The target was the transcription elongation factor GreA/GreB C-terminal domain-containing protein from Candidatus Saccharibacteria.

Target sequence: MSNNAKIYLSKQGMKELKKKISALENNQKKYEAQLRKGEMRDDSLARSEVVARIEGLRADIAEKKFQLENAKVLPASHGTRIKVALGSFVELIDRATGRMMRYQVVESIEADPSEGKISAESPLGRSLIGRKVDEDVSWTAGLNSMQMQLVRIG

Starting minibinder sequence: MSEEEIERILERVARKLGLNADTLKFLYFHIMSEKDQELFAEFLASVLRNPEYYEEAKEILKKYVDDVFDGVDPEEAVAKFKKKVEELLKKMKQ

Co-folded model of the target and the binder:
């Protein structure tokens, strides 16, 4: 089973992350070249500072590569900026299976989950109110814990 | 039965009964055990062959959905559901 640490990034977010990694790698190469030239062989403090910078860059690069390796590109249609509110239509995707779920969040008196209307006061409804596109939504139904992502608000 | 076949049955039942297809798929794929899935598939197939029972089947399904979304104990919810399903299956076989 693939790991469950996957995260979603926009197409632009993926590009920006790759760009940051490249910039850090270029900096690392620069400091490694300083050590290779041997210009500081008799200055142990200066060499120690350059080694420390290289190690810091390696750690930062490793963290960002881990994020990139565990990222998936968001669906192209996630661009709304509104928050989930009473009356909102929401589209959710199950992170593990990719299955889409579509609901309208309504007052409890109007709720009918079998027809796609969930109460704002139900477990799922409470987890949705105030959320924005791309945010994670956790929902427990019985013994099953669902990790979903809000992909559209209508 | 293949995943594609059960999805088609779920979608058709949802359309015929006026229910949310995503909700029926959620129950089948995320809530039900393998044994419960088999009973549910038999139930849905029987309902499709017996339109005179559509309203009774709809009420059975709505009650189970309400229990799940309200957070009722899953074992209690599925036991009540299975009892009603088995009762209706007997009626449809007569």

All structures and outcomes described here were computed, and none rests on a binding measurement.

## Variant 1: K62→Q

The K62→Q variant was predicted to underperform the incumbent (the best design so far, here the starting binder). In the binder's fourth helix, K62 had formed a salt bridge with target D112. The variant could not be placed confidently on the target, but neutral glutamine cannot make that charge pair, which may explain the loss.

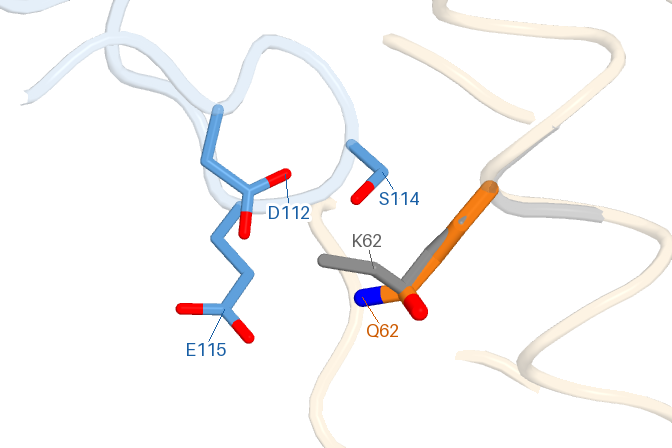
K62→Q near target D112, S114 and E115, with the variant laid onto the earlier pose (old side chain gray, new orange, target residues blue). Here and below, any dashes link polar atoms that lie close in one sampled model; a bond that most other predictions lack is treated as absent in the text.

## Variant 2: I31→V

In this binder, I31→V did not appreciably alter predicted binding, and the incumbent stayed. I31, in helix 2, had rested against target A141, whereas the shorter valine only grazed A141 and G142. That small hydrophobic contact apparently contributed little.

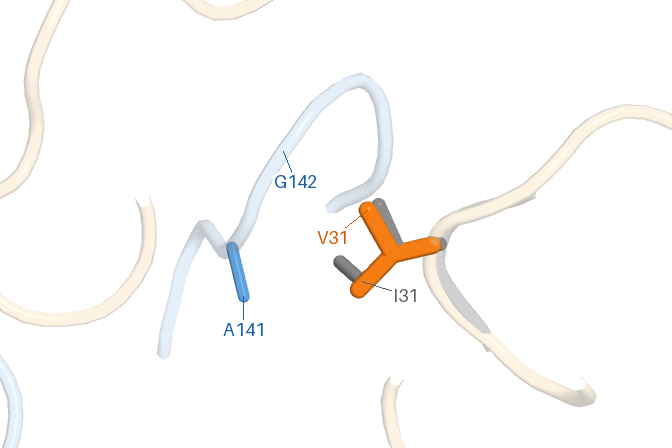
I31→V beside target A141 and G142, with the old binder laid onto the new pose.

## Variant 3: G18→Y

When G18→Y was introduced, the modelled complex was about as tight as the incumbent's, and the substitution was not kept. Glycine and tyrosine at this binder loop position both merely brushed target E115, so the added ring found no real partner.

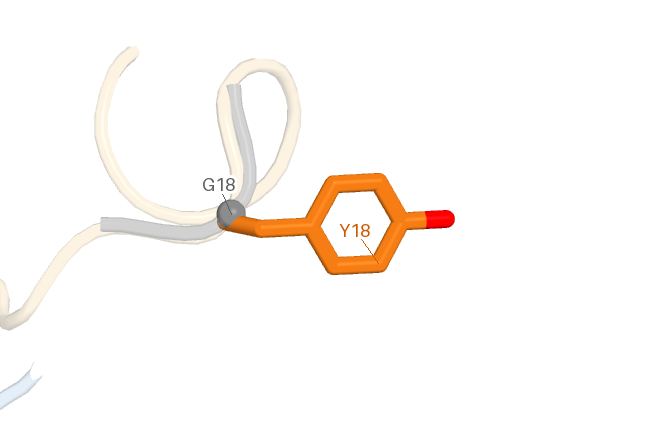
G18→Y, with no target residue close enough to be drawn.

## Variant 4: D22→Y

Comparing D22→Y with the incumbent, the predicted advantage went to the incumbent. D22, in helix 2, had lain against target M101, hydrogen-bonded to the backbone of R102 and formed a salt bridge with its side chain. No reliable pose emerged for the variant. A bulky, uncharged ring was probably a poor substitute for a short carboxylate here.

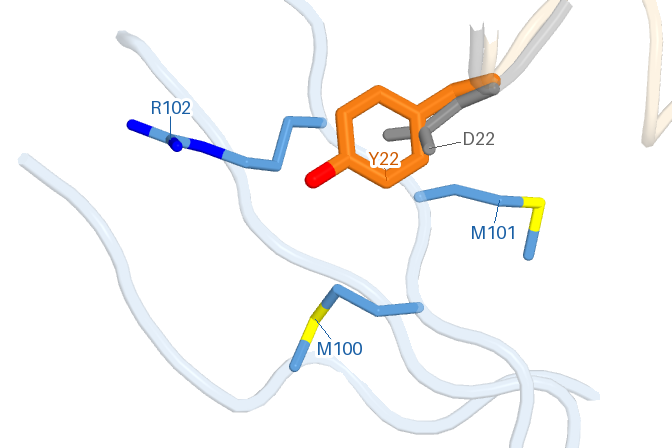
D22→Y alongside target M100, M101 and R102.

## Variant 5: D22→E

Following D22→E, predicted affinity decreased relative to the incumbent. Glutamate retained the charge that had paired with target R102 but added a methylene group. The variant's placement was uncertain, yet the outcome suggested that side-chain length mattered and that charge alone was not enough.

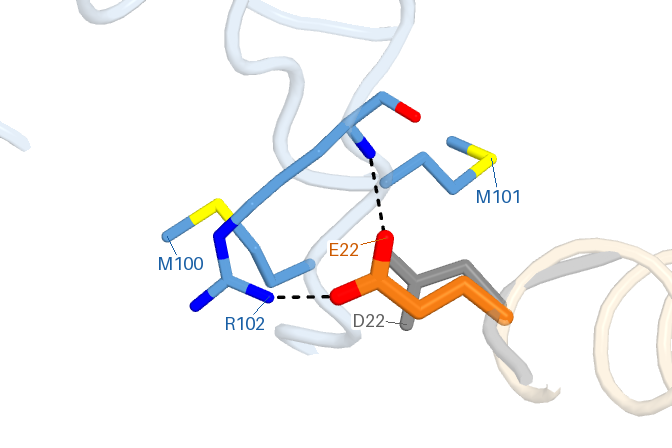
D22→E next to target M100, M101 and R102.

## Variant 6: F69→W

With F69→W, predicted binding suffered. F69 projected from helix 4 into a hydrophobic patch formed by target Y103, P113, I118 and W139. The larger indole ring may have crowded this patch, although the modelled complex was too uncertain to confirm that.

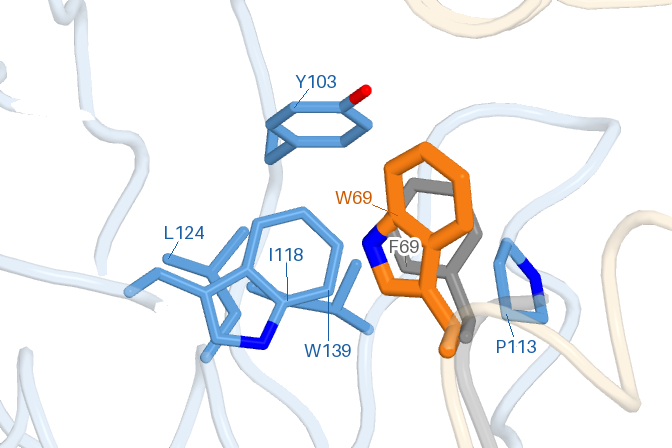
F69→W among target Y103, P113, I118, L124 and W139.

## Variant 7: F29→Y

The F29→Y variant fell short of the incumbent in predicted binding. F29, in helix 2, had packed against target R99, and tyrosine kept that packing while adding a hydrogen bond to it. Elsewhere, binder I31 and V68 met target W139, and binder P74 met A141. However, binder L19 left target S114, F69 left W139, and the backbone of H30 lost its hydrogen bond to N144. This rearrangement may have cost more than the new bond supplied.

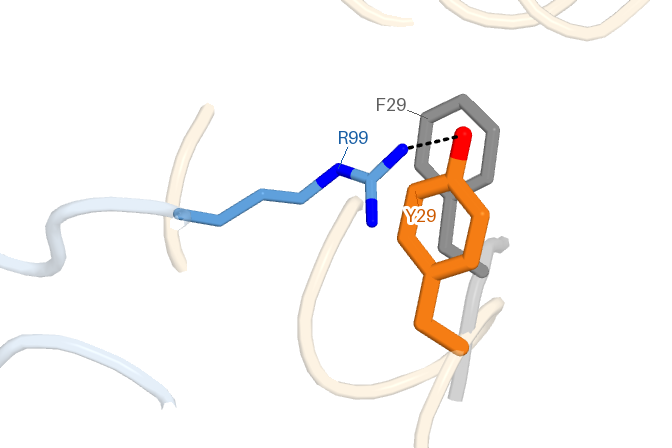
F29→Y against target R99.

## Variant 8: F69→M

In this binder, F69→M reduced predicted binding, and no trustworthy pose was obtained. Methionine is hydrophobic but flexible, and it probably could not reproduce the flat ring's fit against target Y103, P113, I118 and W139.

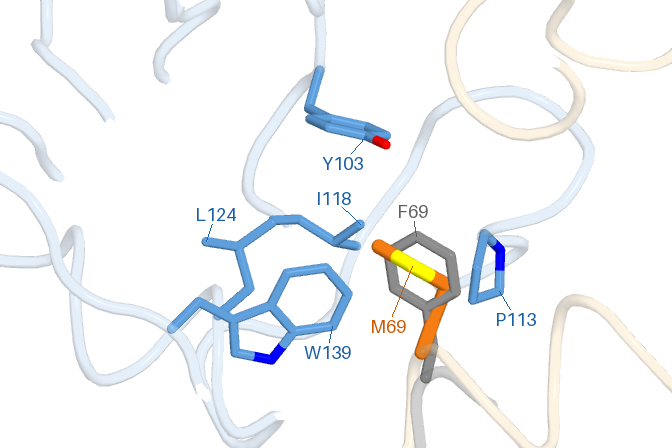
F69→M amid target Y103, P113, I118, L124 and W139.

## Variant 9: E7→F

When E7→F was introduced, the complex was predicted to be weaker. E7, in helix 1, had formed a salt bridge with target R99. The variant's binding mode was unresolved, but exchanging that charge pair for a nonpolar ring was a plausible cause.

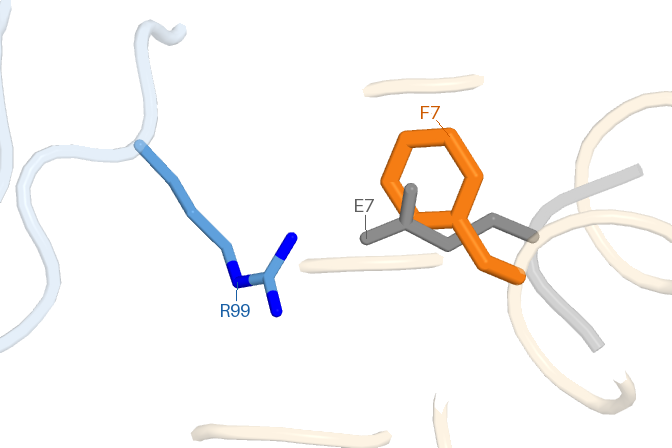
E7→F near target R99.

## Variant 10: V65→Q

Between V65→Q and the incumbent, the computed binding advantage lay with the incumbent. V65, in helix 4, had sat against P113 and S114 of a target loop. The variant gave no dependable pose. A longer, polar side chain may have been hard to accommodate so close to that loop.

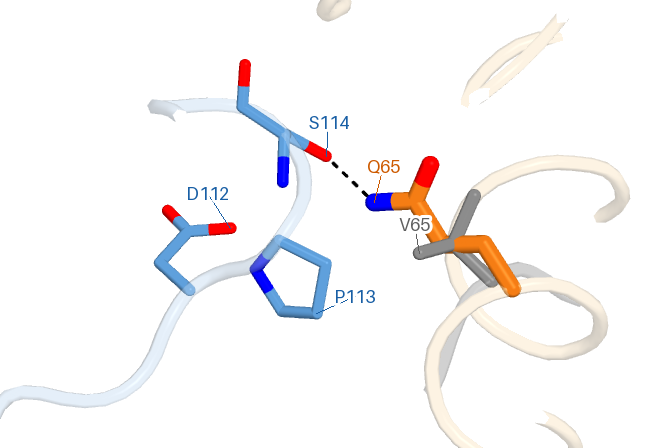
V65→Q beside target D112, P113 and S114.

## Variant 11: F69→L

Predicted affinity following F69→L fell far below the incumbent's. Leucine's contacts could not be assigned with confidence. Its shorter, branched side chain presumably covered less of the target patch that phenylalanine had spanned, from Y103 and P113 to I118 and W139.

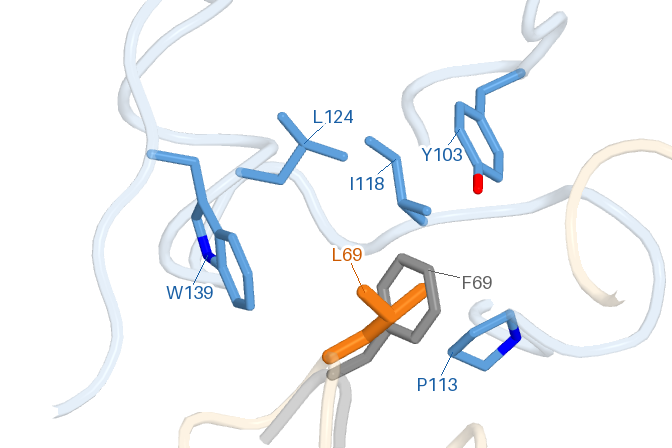
F69→L surrounded by target Y103, P113, I118, L124 and W139.

## Variant 12: N20→H

With N20→H, predicted binding improved, and this variant became the incumbent. N20, in the loop before helix 2, had hydrogen-bonded to the backbone of target R102, made a backbone-to-backbone bond with S114, and packed against E115 and G116. Histidine preserved all of this and also reached target Y103, although binder L19 lost contact with S114. The imidazole ring probably helped by adding packing surface while still serving as a hydrogen-bond partner.

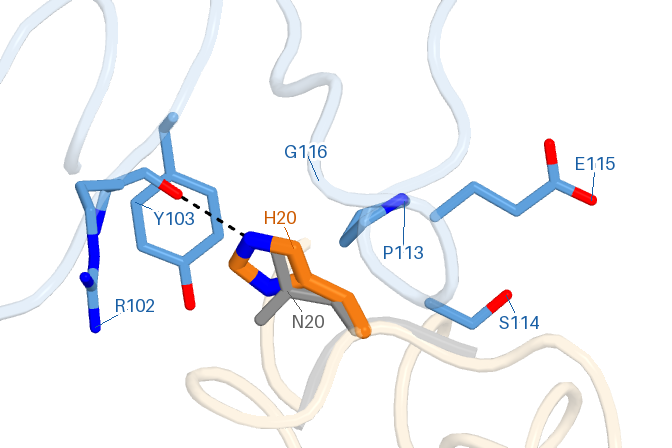
N20→H among target R102, Y103, P113, S114, E115 and G116.

## Variant 13: F69→L with H20

The F69→L variant, now carrying H20, was predicted to underperform the new incumbent by a wide margin. This time a pose was available. Leucine still touched target P113 and W139 but no longer reached Y103 or I118, and binder T23 lost its hydrogen bond to the P113 backbone. This supported the inference that the patch needed the size and shape of a phenyl ring.

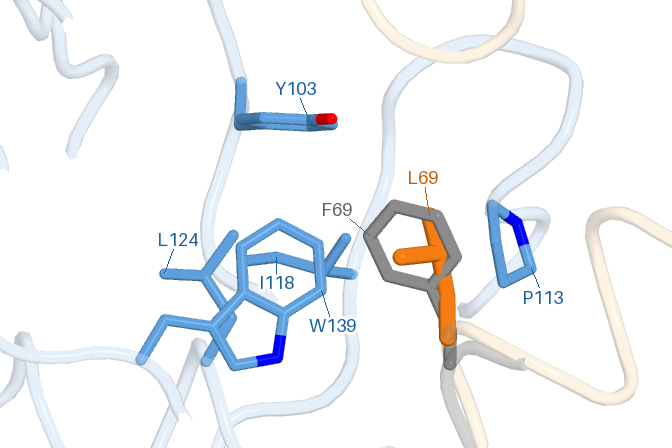
F69→L with target Y103, P113, I118, L124 and W139.

## Variant 14: F29→L

In this binder, F29→L sharply reduced predicted binding. Leucine still packed against target R99, but binder E3 lost its salt bridge to that arginine. An aromatic face can stack on arginine in a way that leucine cannot, and since tyrosine had also fared worse, the unmodified phenyl ring seemed to fit best. The contacts alone did not account for the size of the drop.

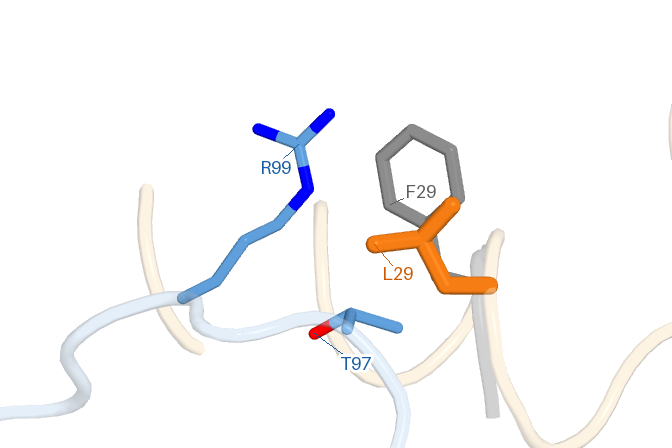
F29→L near target T97 and R99.

## Variant 15: V65→A

When V65→A was introduced, the complex was predicted to be tighter, and the variant became the incumbent, carrying both H20 and A65. Alanine kept valine's contact with target S114 and gave up the one with P113, against which binder T23 now packed. Together with the glutamine result, this suggested that space was limited and that a small side chain let the target loop settle against the binder.

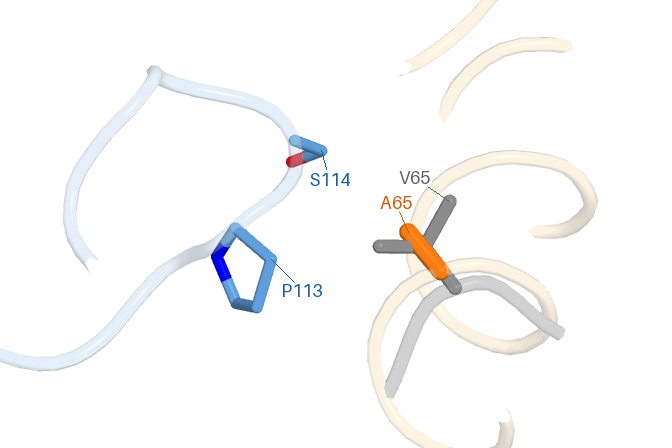
V65→A beside target P113 and S114.

## Variant 16: E3→L

The comparison of E3→L with the incumbent was roughly a tie in predicted binding, so E3 stayed. This helix 1 glutamate had formed a salt bridge with target R99, which leucine scarcely reached. The bridge appeared dispensable, perhaps because binder E7 still paired with the same arginine. Its loss was therefore unlikely to explain the F29→L result by itself.

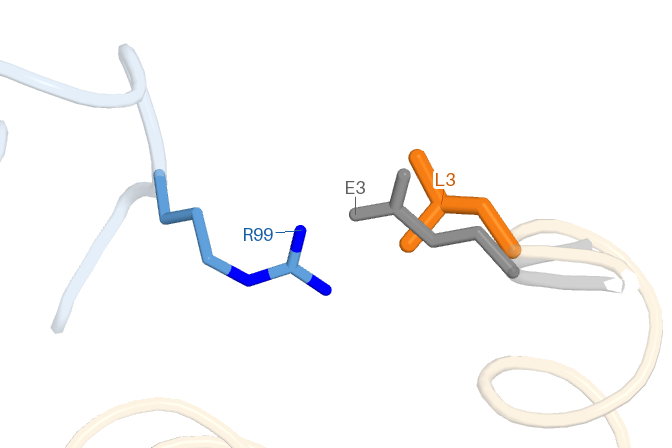
E3→L near target R99, with the old binder laid onto the new pose.

## Variant 17: H30→Y

Following H30→Y, predicted affinity increased, and the variant replaced the incumbent. H30, in helix 2, had by this stage packed only against target M146, its starting hydrogen bonds to D94 and N144 having lapsed. Tyrosine hydrogen-bonded to target D94 and T97 and packed against D94, M146 and M148. Its longer, hydroxyl-tipped ring seemed to suit a site with both methionines and polar groups. Elsewhere, the backbone of binder T23 gained a hydrogen bond to target Y103, binder F69 exchanged contact with W139 for M101, and binder A65 left S114.

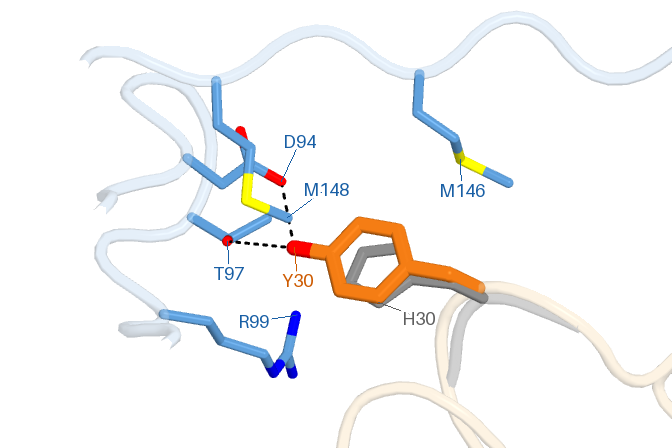
H30→Y among target D94, T97, R99, M146 and M148.

## Variant 18: D22→E with H20, Y30 and A65

With D22→E on this background, predicted binding suffered, and the incumbent stood. Glutamate reproduced aspartate's contacts with target M101 and R102, including the salt bridge, and binder A65 regained S114. However, binder T23 lost its backbone hydrogen bond to target Y103, Y30 left M148, and F69 left M101. The longer side chain may have kept its own partners only by shifting the surrounding interface.

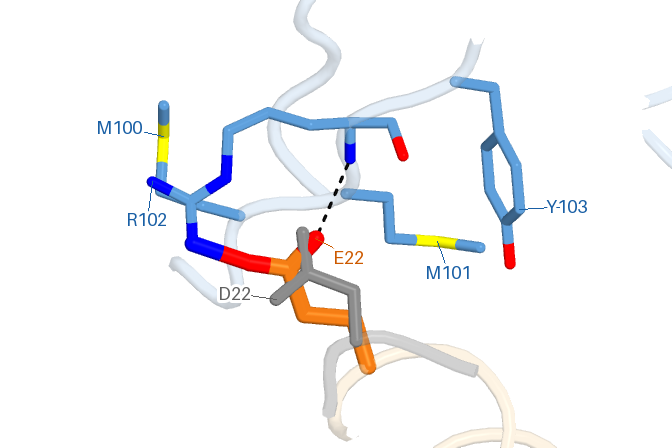
D22→E alongside target M100, M101, R102 and Y103.

## Final design

The best design combined N20→H, V65→A and H30→Y. It was predicted to bind far better than the starting binder, and its interface was modelled with confidence.

Final sequence: MSEEEIERILERVARKLGLHADTLKFLYFYIMSEKDQELFAEFLASVLRNPEYYEEAKEILKKYADDVFDGVDPEEAVAKFKKKVEELLKKMKQ

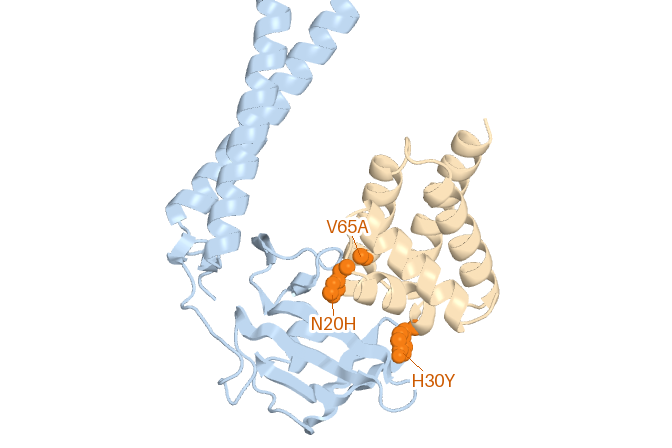
The final complex, with the target in pale blue, the binder in pale orange and the side chains that differ from the start as orange spheres.

## What the predictions favored

The predictions favored ring-bearing side chains matched closely to each site. Binder position 69 preferred phenylalanine, finally lying against target M101, Y103, P113 and I118; tryptophan, methionine and especially leucine fared worse. Position 29 preferred phenylalanine against target R99, and position 30 did better with tyrosine, which reached both the polar D94 and T97 and the nonpolar M146 and M148. At position 20, histidine combined hydrogen bonding to the target backbone with packing on Y103. Binder F26, against target M101, W139 and M146, and T23, bonded to Y103 and P113, were also central to the modelled interface but were never varied.

Around these, the predictions favored complementary charges: binder E7 for target R99, a short aspartate at 22 for R102, and K62 for D112 and, in the final design, E115. Position 65, facing the target loop at P113 and S114, did best with a small alanine. The substitutions tried at binder positions 3, 18 and 31 made little difference. The changes to avoid were removing the charge at 7, 22 or 62, lengthening the side chain at 22 or 65, and replacing phenylalanine at 29 or 69, even with a chemically similar residue.